The target was an MbtH domain protein from unclassified Hyphomicrobiales.

Target sequence: MSDLVQFLCKGDHPVEASSRHKTREALKERIADGHVQIKFTDTRGGTEIGVPVDRNRSDLRGIENDNGSAEIKLVGDLTLDYVPVTCFARIDLATLQGEGHLEVR

Starting nanobody (VHH), numbered sequentially along the chain: QVQLVESGGGSVQPGGSLRLSCVVSGYTYSIFYIGWFRQVPGKGLEWVSGINTRGGKTYYADSVKGRFTISQDNAKNTVYLQMNSLKPEDTAMYYCAASLSEGSYYYAYSYWGKGTQVTVSS

Modelled complex:
Amino acid sequence: MSDLVQFLCKGDHPVEASSRHKTREALKERIADGHVQIKFTDTRGGTEIGVPVDRNRSDLRGIENDNGSAEIKLVGDLTLDYVPVTCFARIDLATLQGEGHLEVR
Amino acid sequence: QVQLVESGGGSVQPGGSLRLSCVVSGYTYSIFYIGWFRQVPGKGLEWVSGINTRGGKTYYADSVKGRFTISQDNAKNTVYLQMNSLKPEDTAMYYCAASLSEGSYYYAYSYWGKGTQVTVSS
């Protein structure tokens, strides 16, 4: 199994969300498009993955409801280095940063 | 959202040919690569071929070079895999997948088709 996948499966890792513009509005647009770019910043050069937003497993109330929480929880499945994984990311809406990890499926 | 639908699988004798299609729909503007992968039951996923959708550059696993050709028809939002000189060891479920990542140090594929079966036997 990829060393990168093994690393990202252990513990929580710092992440950044959204597009190059890094605004709450841009993040909302990416969620509506169906996927969010999540960058794990504690790897060499960073690891940026496109996470398809699974609305059944995600908590998007903080960005879709004006009076919601200060964060969202993104969940989505992808394949990284031939390993089927689920990405879990908790994103602070003020900073568009947070913590995330992978779990092997 | 992105959807990928494979077709063109089937049964063929060794030395035969098949052409697989991958029809891509939905929010395709963020796709950098379309790849073909294959899997034999009980074994790991194997990358077969890929194409950079923006520049058209193509890539092949050593095991298929010279026999398989990947191509795209942007007017039809379709990627093809022409498979010639098929061998029994090419028997597998074939999947197409879309990468939303431009990076080259890891392979992140976010959307996957359901697969199409290719069987090569006498």

All structures and outcomes here were predicted by a model, and none was measured in a lab.

Step 1 made the swap F32Y in the binder's CDR1, and the variant ranked lower than the starting design. Neither ring held a steady contact with the target, so the contacts did not explain the cost of the added hydroxyl.

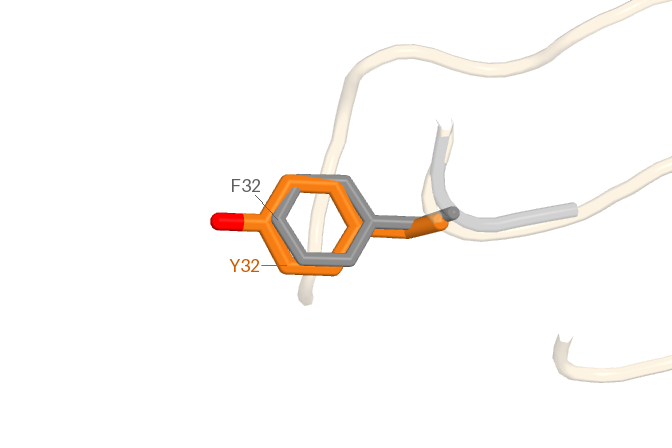
F32Y, with the old side chain gray and the new one orange; target residues, blue in close-ups, were too distant to be drawn here. Each close-up shows one of several predicted models, with close polar atoms joined by dashes; only those that persist from model to model count as bonds in the text.

Step 2 paired S101E with A108W in CDR3, and predicted binding was greatly reduced. Binder S101 had hydrogen-bonded to the backbone of target E48, and binder A108 had rested against target I49. The variant could not be placed with confidence. A carboxylate near E48 or a bulky indole in place of a methyl group could have been responsible.

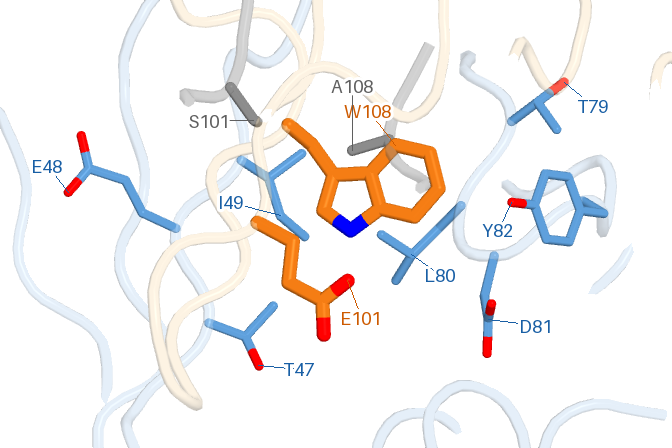
S101E and A108W, with target T47 to I49 and T79 to Y82.

Step 3 tried A108M alone and gave a far poorer predicted binder. The alanine's contact with target I49 gave way to an uncertain complex, suggesting that this spot had little room for a long side chain, even a flexible, nonpolar one.

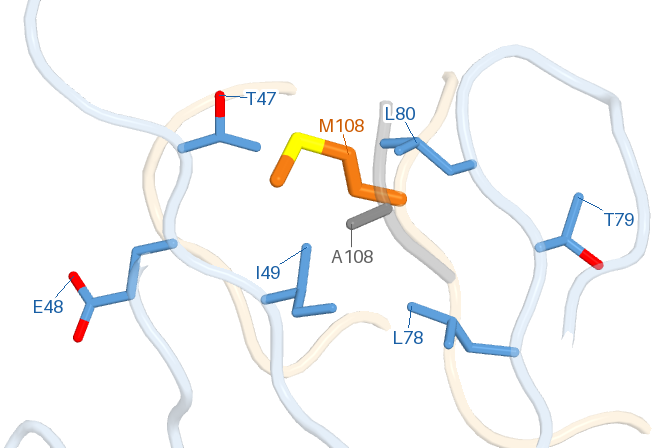
A108M, with target T47 to I49 and L78 to L80.

Step 4, L100K in CDR3, ranked far lower. The leucine had lain against target H35 and G50, with its backbone hydrogen-bonded to target Q37. With lysine, no reliable arrangement emerged, perhaps because a charged group was costly to bury on that surface.

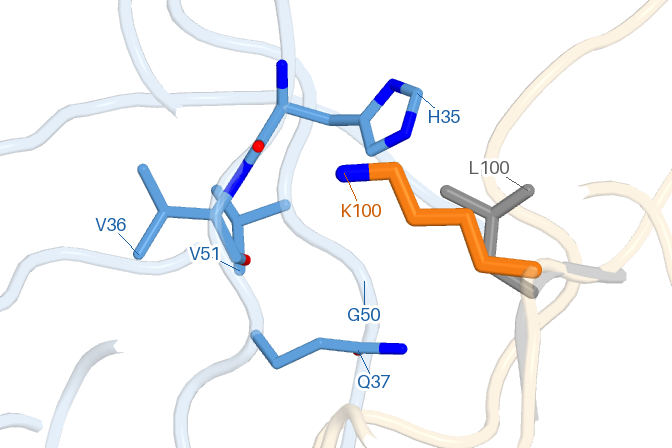
L100K laid onto the earlier design's pose, near target H35, Q37 and G50.

Step 5 combined S101D and Y111D in CDR3, and the result was expected to be a much weaker binder. The tyrosine had touched target H35 and P52 and hydrogen-bonded to H35 and the backbone of target G34. The variant had no dependable pose. Losing that ring was a plausible cause, as was replacing the serine that bonded to target E48 with an acid.

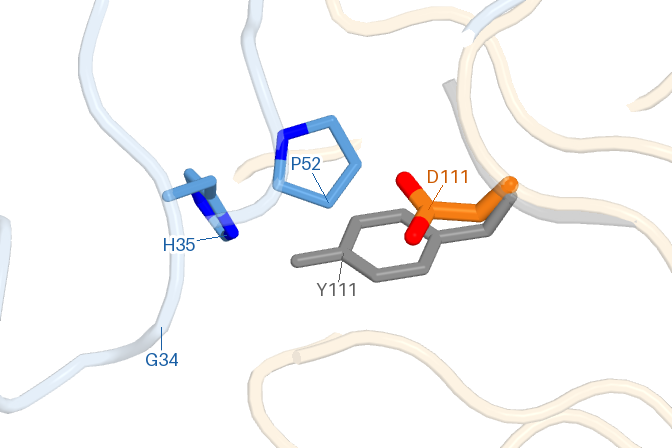
Y111D laid onto the earlier design's pose, with target G34, H35 and P52.

Step 6, S30A in CDR1 with L100I, was far inferior by the score. Binder A30 still touched target H35 but lacked the serine's hydrogen bond to it. Isoleucine kept the leucine's contacts and also reached target V51 and P52. Elsewhere, binder S101 gained a hydrogen bond to the backbone of target G50, while binder Y111 lost its bond to target G34. The lost bonds may have outweighed the wider packing, though neither swap was isolated.

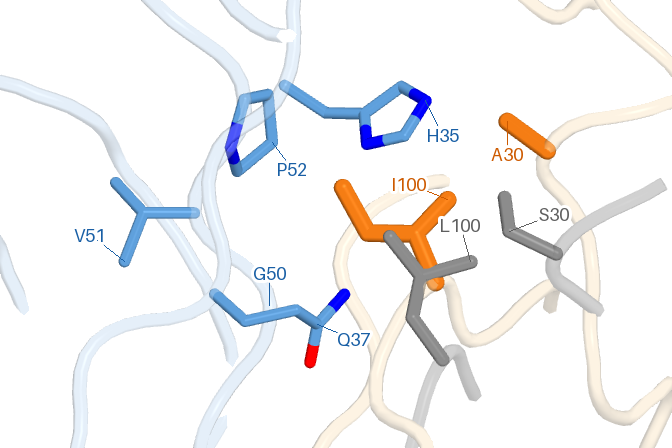
S30A and L100I, with target H35, Q37 and G50 to P52.

Step 7 made I34M in CDR1 together with Y107R and Y109M in CDR3, and predicted binding improved. This variant replaced the starting design as the incumbent. Binder R107 gave up the tyrosine's contact with target Y82 and a hydrogen bond to target D81, but it kept the backbone pairing with D81, lay against it and formed a salt bridge to it. Binder M109 preserved the backbone pairing with target T79, position 34 had no steady contact before or after, and binder Y111 stopped packing against target H35. The new charge pair was the most visible explanation, but this step alone could not assign credit.

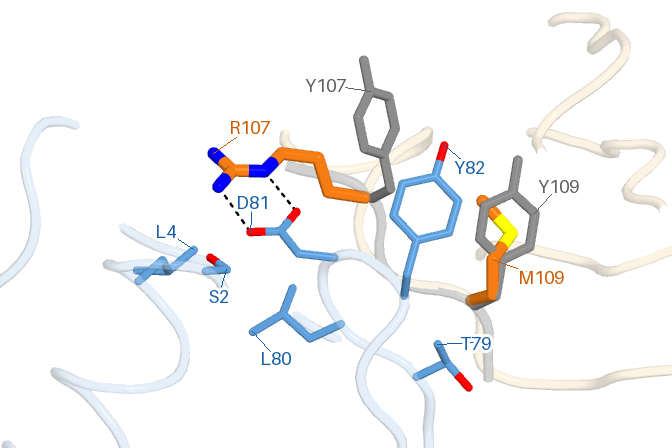
Y107R and Y109M, with target S2, L4 and T79 to Y82.

Step 8 joined S104G in CDR3 to the reversal R107Y and ranked far below the incumbent. Tyrosine kept only the backbone pairing with target D81, and binder Q1 lost its backbone bond to target D33. Position 104 merely grazed the target with either residue. The missing salt bridge seemed a likely cause, although glycine might also have loosened the loop.

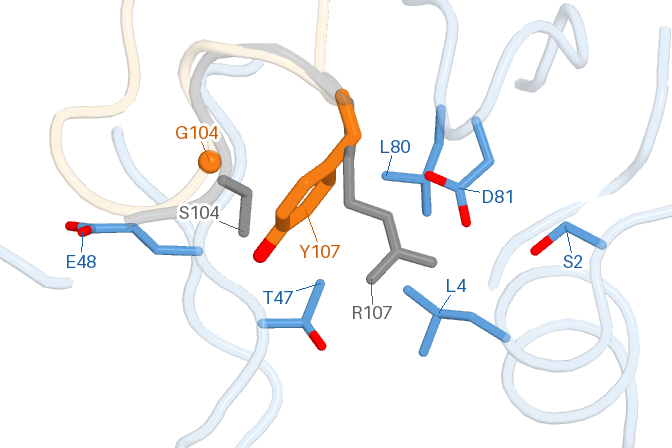
S104G and R107Y, with target residues including T47, E48 and D81.

Step 9, N52R in CDR2, produced a better predicted binder and was carried forward. Neither residue contacted the target steadily. In the binder's framework, L45 took over from W47 against target Y82, but the contacts offered no direct reason for the gain.

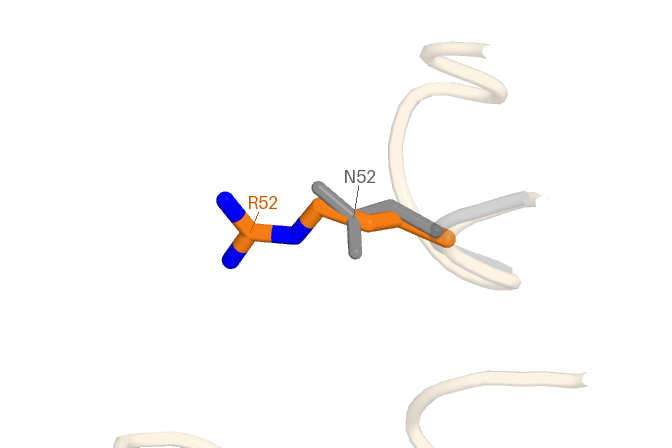
N52R, with no target residue near enough to be drawn.

Step 10 brought Y27R in CDR1 and S101A in CDR3, and the design ranked higher, becoming the incumbent. The tyrosine had rested against target D33 and H35, whereas the arginine lay against D33 and formed a salt bridge with it. Alanine traded the serine's hydrogen bond for packing against target E48, and the backbone of binder E102 gained a hydrogen bond to E48. Either the charge pairing or the adjusted loop could have supplied the benefit.

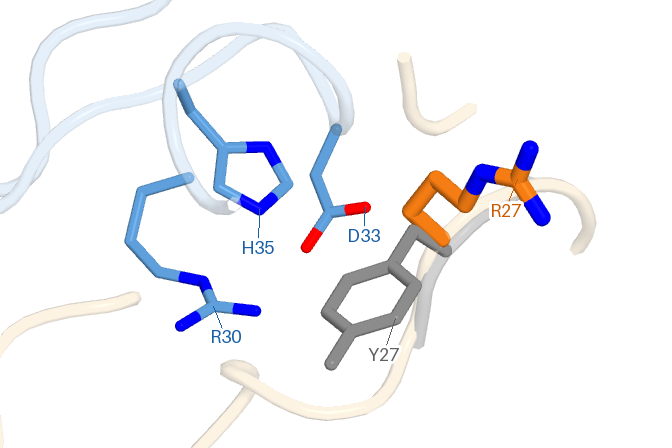
Y27R, with target R30, D33 and H35.

In step 11, A101H sharply reduced predicted binding. Histidine still touched target E48 and even hydrogen-bonded to it, but the bond from the backbone of binder E102 to E48 disappeared. The larger side chain may have pushed the loop out of a better position.

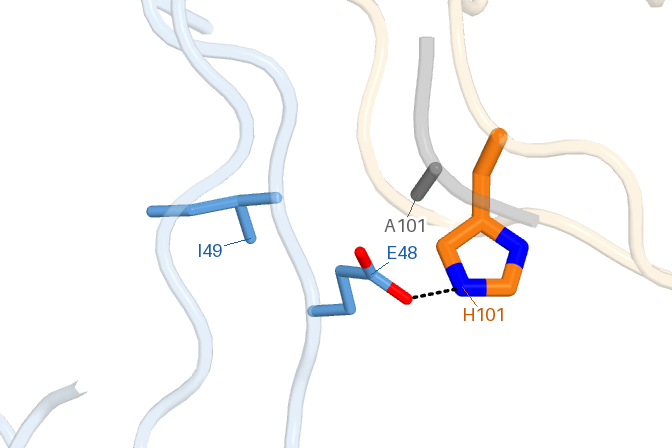
A101H, with target E48 and I49.

Step 12 combined R27Q with S110D in CDR3 and was far inferior by the score. No trustworthy pose was found. Glutamine lacked the charge for the salt bridge to target D33. Binder S110 had sat against target P52 and hydrogen-bonded to the backbone of target G50, a setting that probably suited a neutral hydroxyl better than a carboxylate. Either swap could have caused the drop.

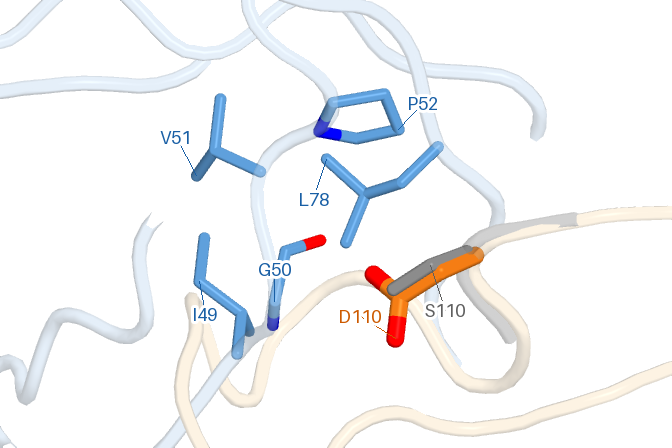
S110D laid onto the earlier design's pose, with target I49 to P52 and L78.

Step 13 made R107Y on its own, giving a design expected to be a much weaker binder. Tyrosine retained both the backbone pairing and the packing with target D81, but the salt bridge was gone. New contacts from binder S30 to target R30 and H35 did not compensate. This isolated the value of the arginine and pointed to its charge as the reason.

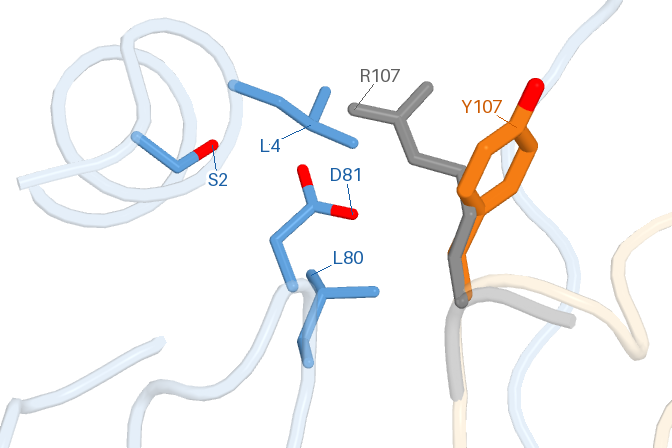
R107Y, with target S2, L4, L80 and D81.

With A101D in step 14, the design ranked far lower. Aspartate lost the alanine's packing against target E48 and only brushed target Q37, and binder E102 again lost its backbone bond to E48. Repulsion between the acids was plausible, although the similar result with histidine suggested that size mattered too.

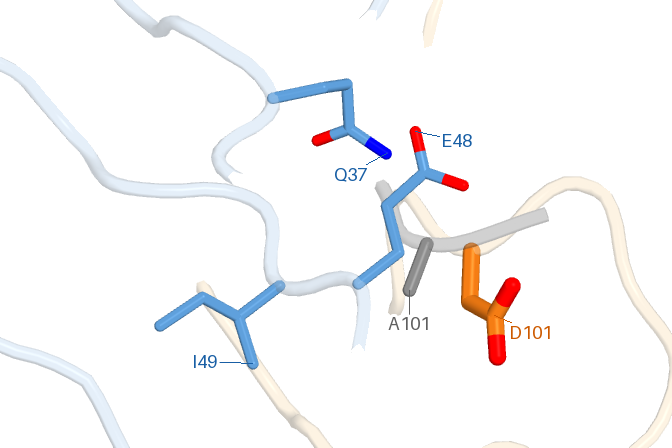
A101D, with target Q37, E48 and I49.

Step 15, R27H with S110M, yielded a far poorer predicted binder. Its placement was too uncertain for contacts to be read. A mostly neutral histidine was unlikely to keep the salt bridge to target D33, and methionine put bulk where the serine had bonded to target G50. Their effects could not be separated.

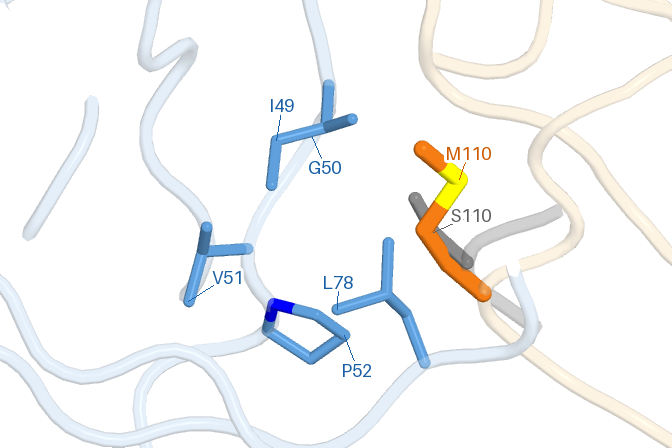
S110M, with target I49 to P52 and L78.

Step 16 introduced S30R and S110R, and predicted binding fell steeply. Again the complex had no reliable geometry. Binder S30 had only skimmed target R30, H35 and Q37, while binder S110 had been seated against target G50 and P52. Crowding at position 110 was one reasonable inference, and repulsion between the arginine at binder position 30 and target R30 was another.

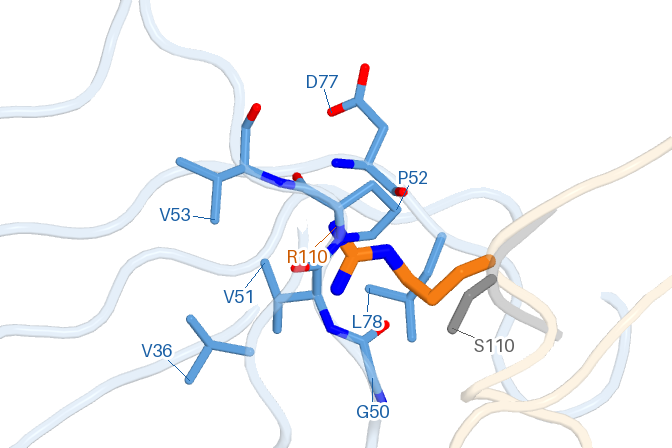
S110R laid onto the earlier design's pose, near target G50 to V53, D77 and L78.

Step 17 made S30N, S104T and S110A, and the variant ranked far below the incumbent. Binder N30 settled against target H35, T104 kept the hydrogen bond that S104 by then made to the backbone of target E48, and binder A101 gained a contact with target I49. Binder A110 still touched target P52 but lost the hydrogen bond to target G50. That loss hinted that the hydroxyl mattered as well as small size, though position 110 was never changed alone.

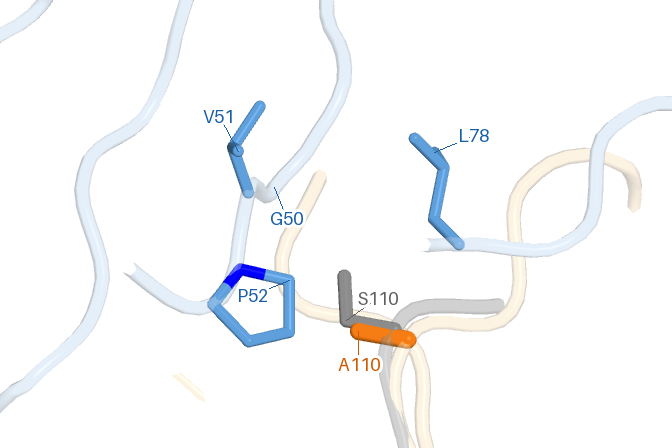
S110A, with target G50 to P52 and L78.

The best design overall was the incumbent from step 10, carrying Y27R, I34M, N52R, S101A, Y107R and Y109M. It ranked far higher than the start, and its interface was predicted with confidence.

Final sequence: QVQLVESGGGSVQPGGSLRLSCVVSGRTYSIFYMGWFRQVPGKGLEWVSGIRTRGGKTYYADSVKGRFTISQDNAKNTVYLQMNSLKPEDTAMYYCAASLAEGSYYRAMSYWGKGTQVTVSS

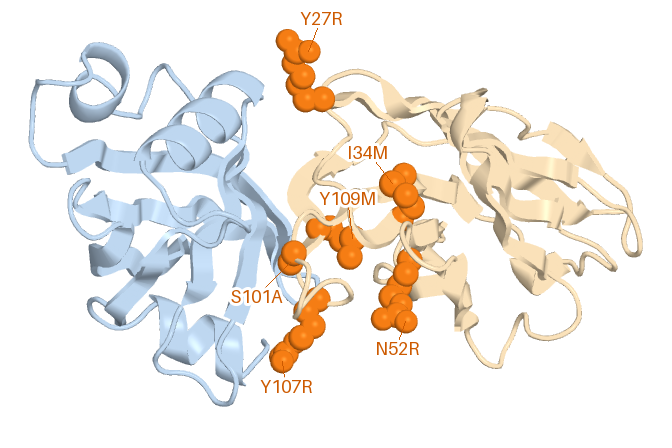
The whole final complex, with the target pale blue, the binder pale orange and the side chains that differ from the start as orange spheres.

The predictions favored a binder whose CDR3 lay along the target's E48 to P52 and T79 to D81 segments, with arginines facing two target aspartates. Binder R107 against D81 had the firmest support, while R27 against D33 was only tested alongside other swaps. Within CDR3, they favored leucine at 100 against target H35 and G50, alanines at 101 and 108 against target E48 and I49, and probably serine at 110 and tyrosine at 111 around target P52. Position 109 paired with target T79 through its backbone as either tyrosine or methionine. The framework completed the interface, with W112 on target T79 and F37 and L45 on target Y82, and arginine at binder position 52 was favored without any steady contact.

The changes to avoid, by these predictions, were loss of the positive charge at 107, larger side chains at 101 or 108, lysine at 100 and, less certainly, replacement of R27, S110 or Y111. Added contacts alone were a poor guide, since several variants gained some while losing a hydrogen bond or salt bridge and ranked far lower.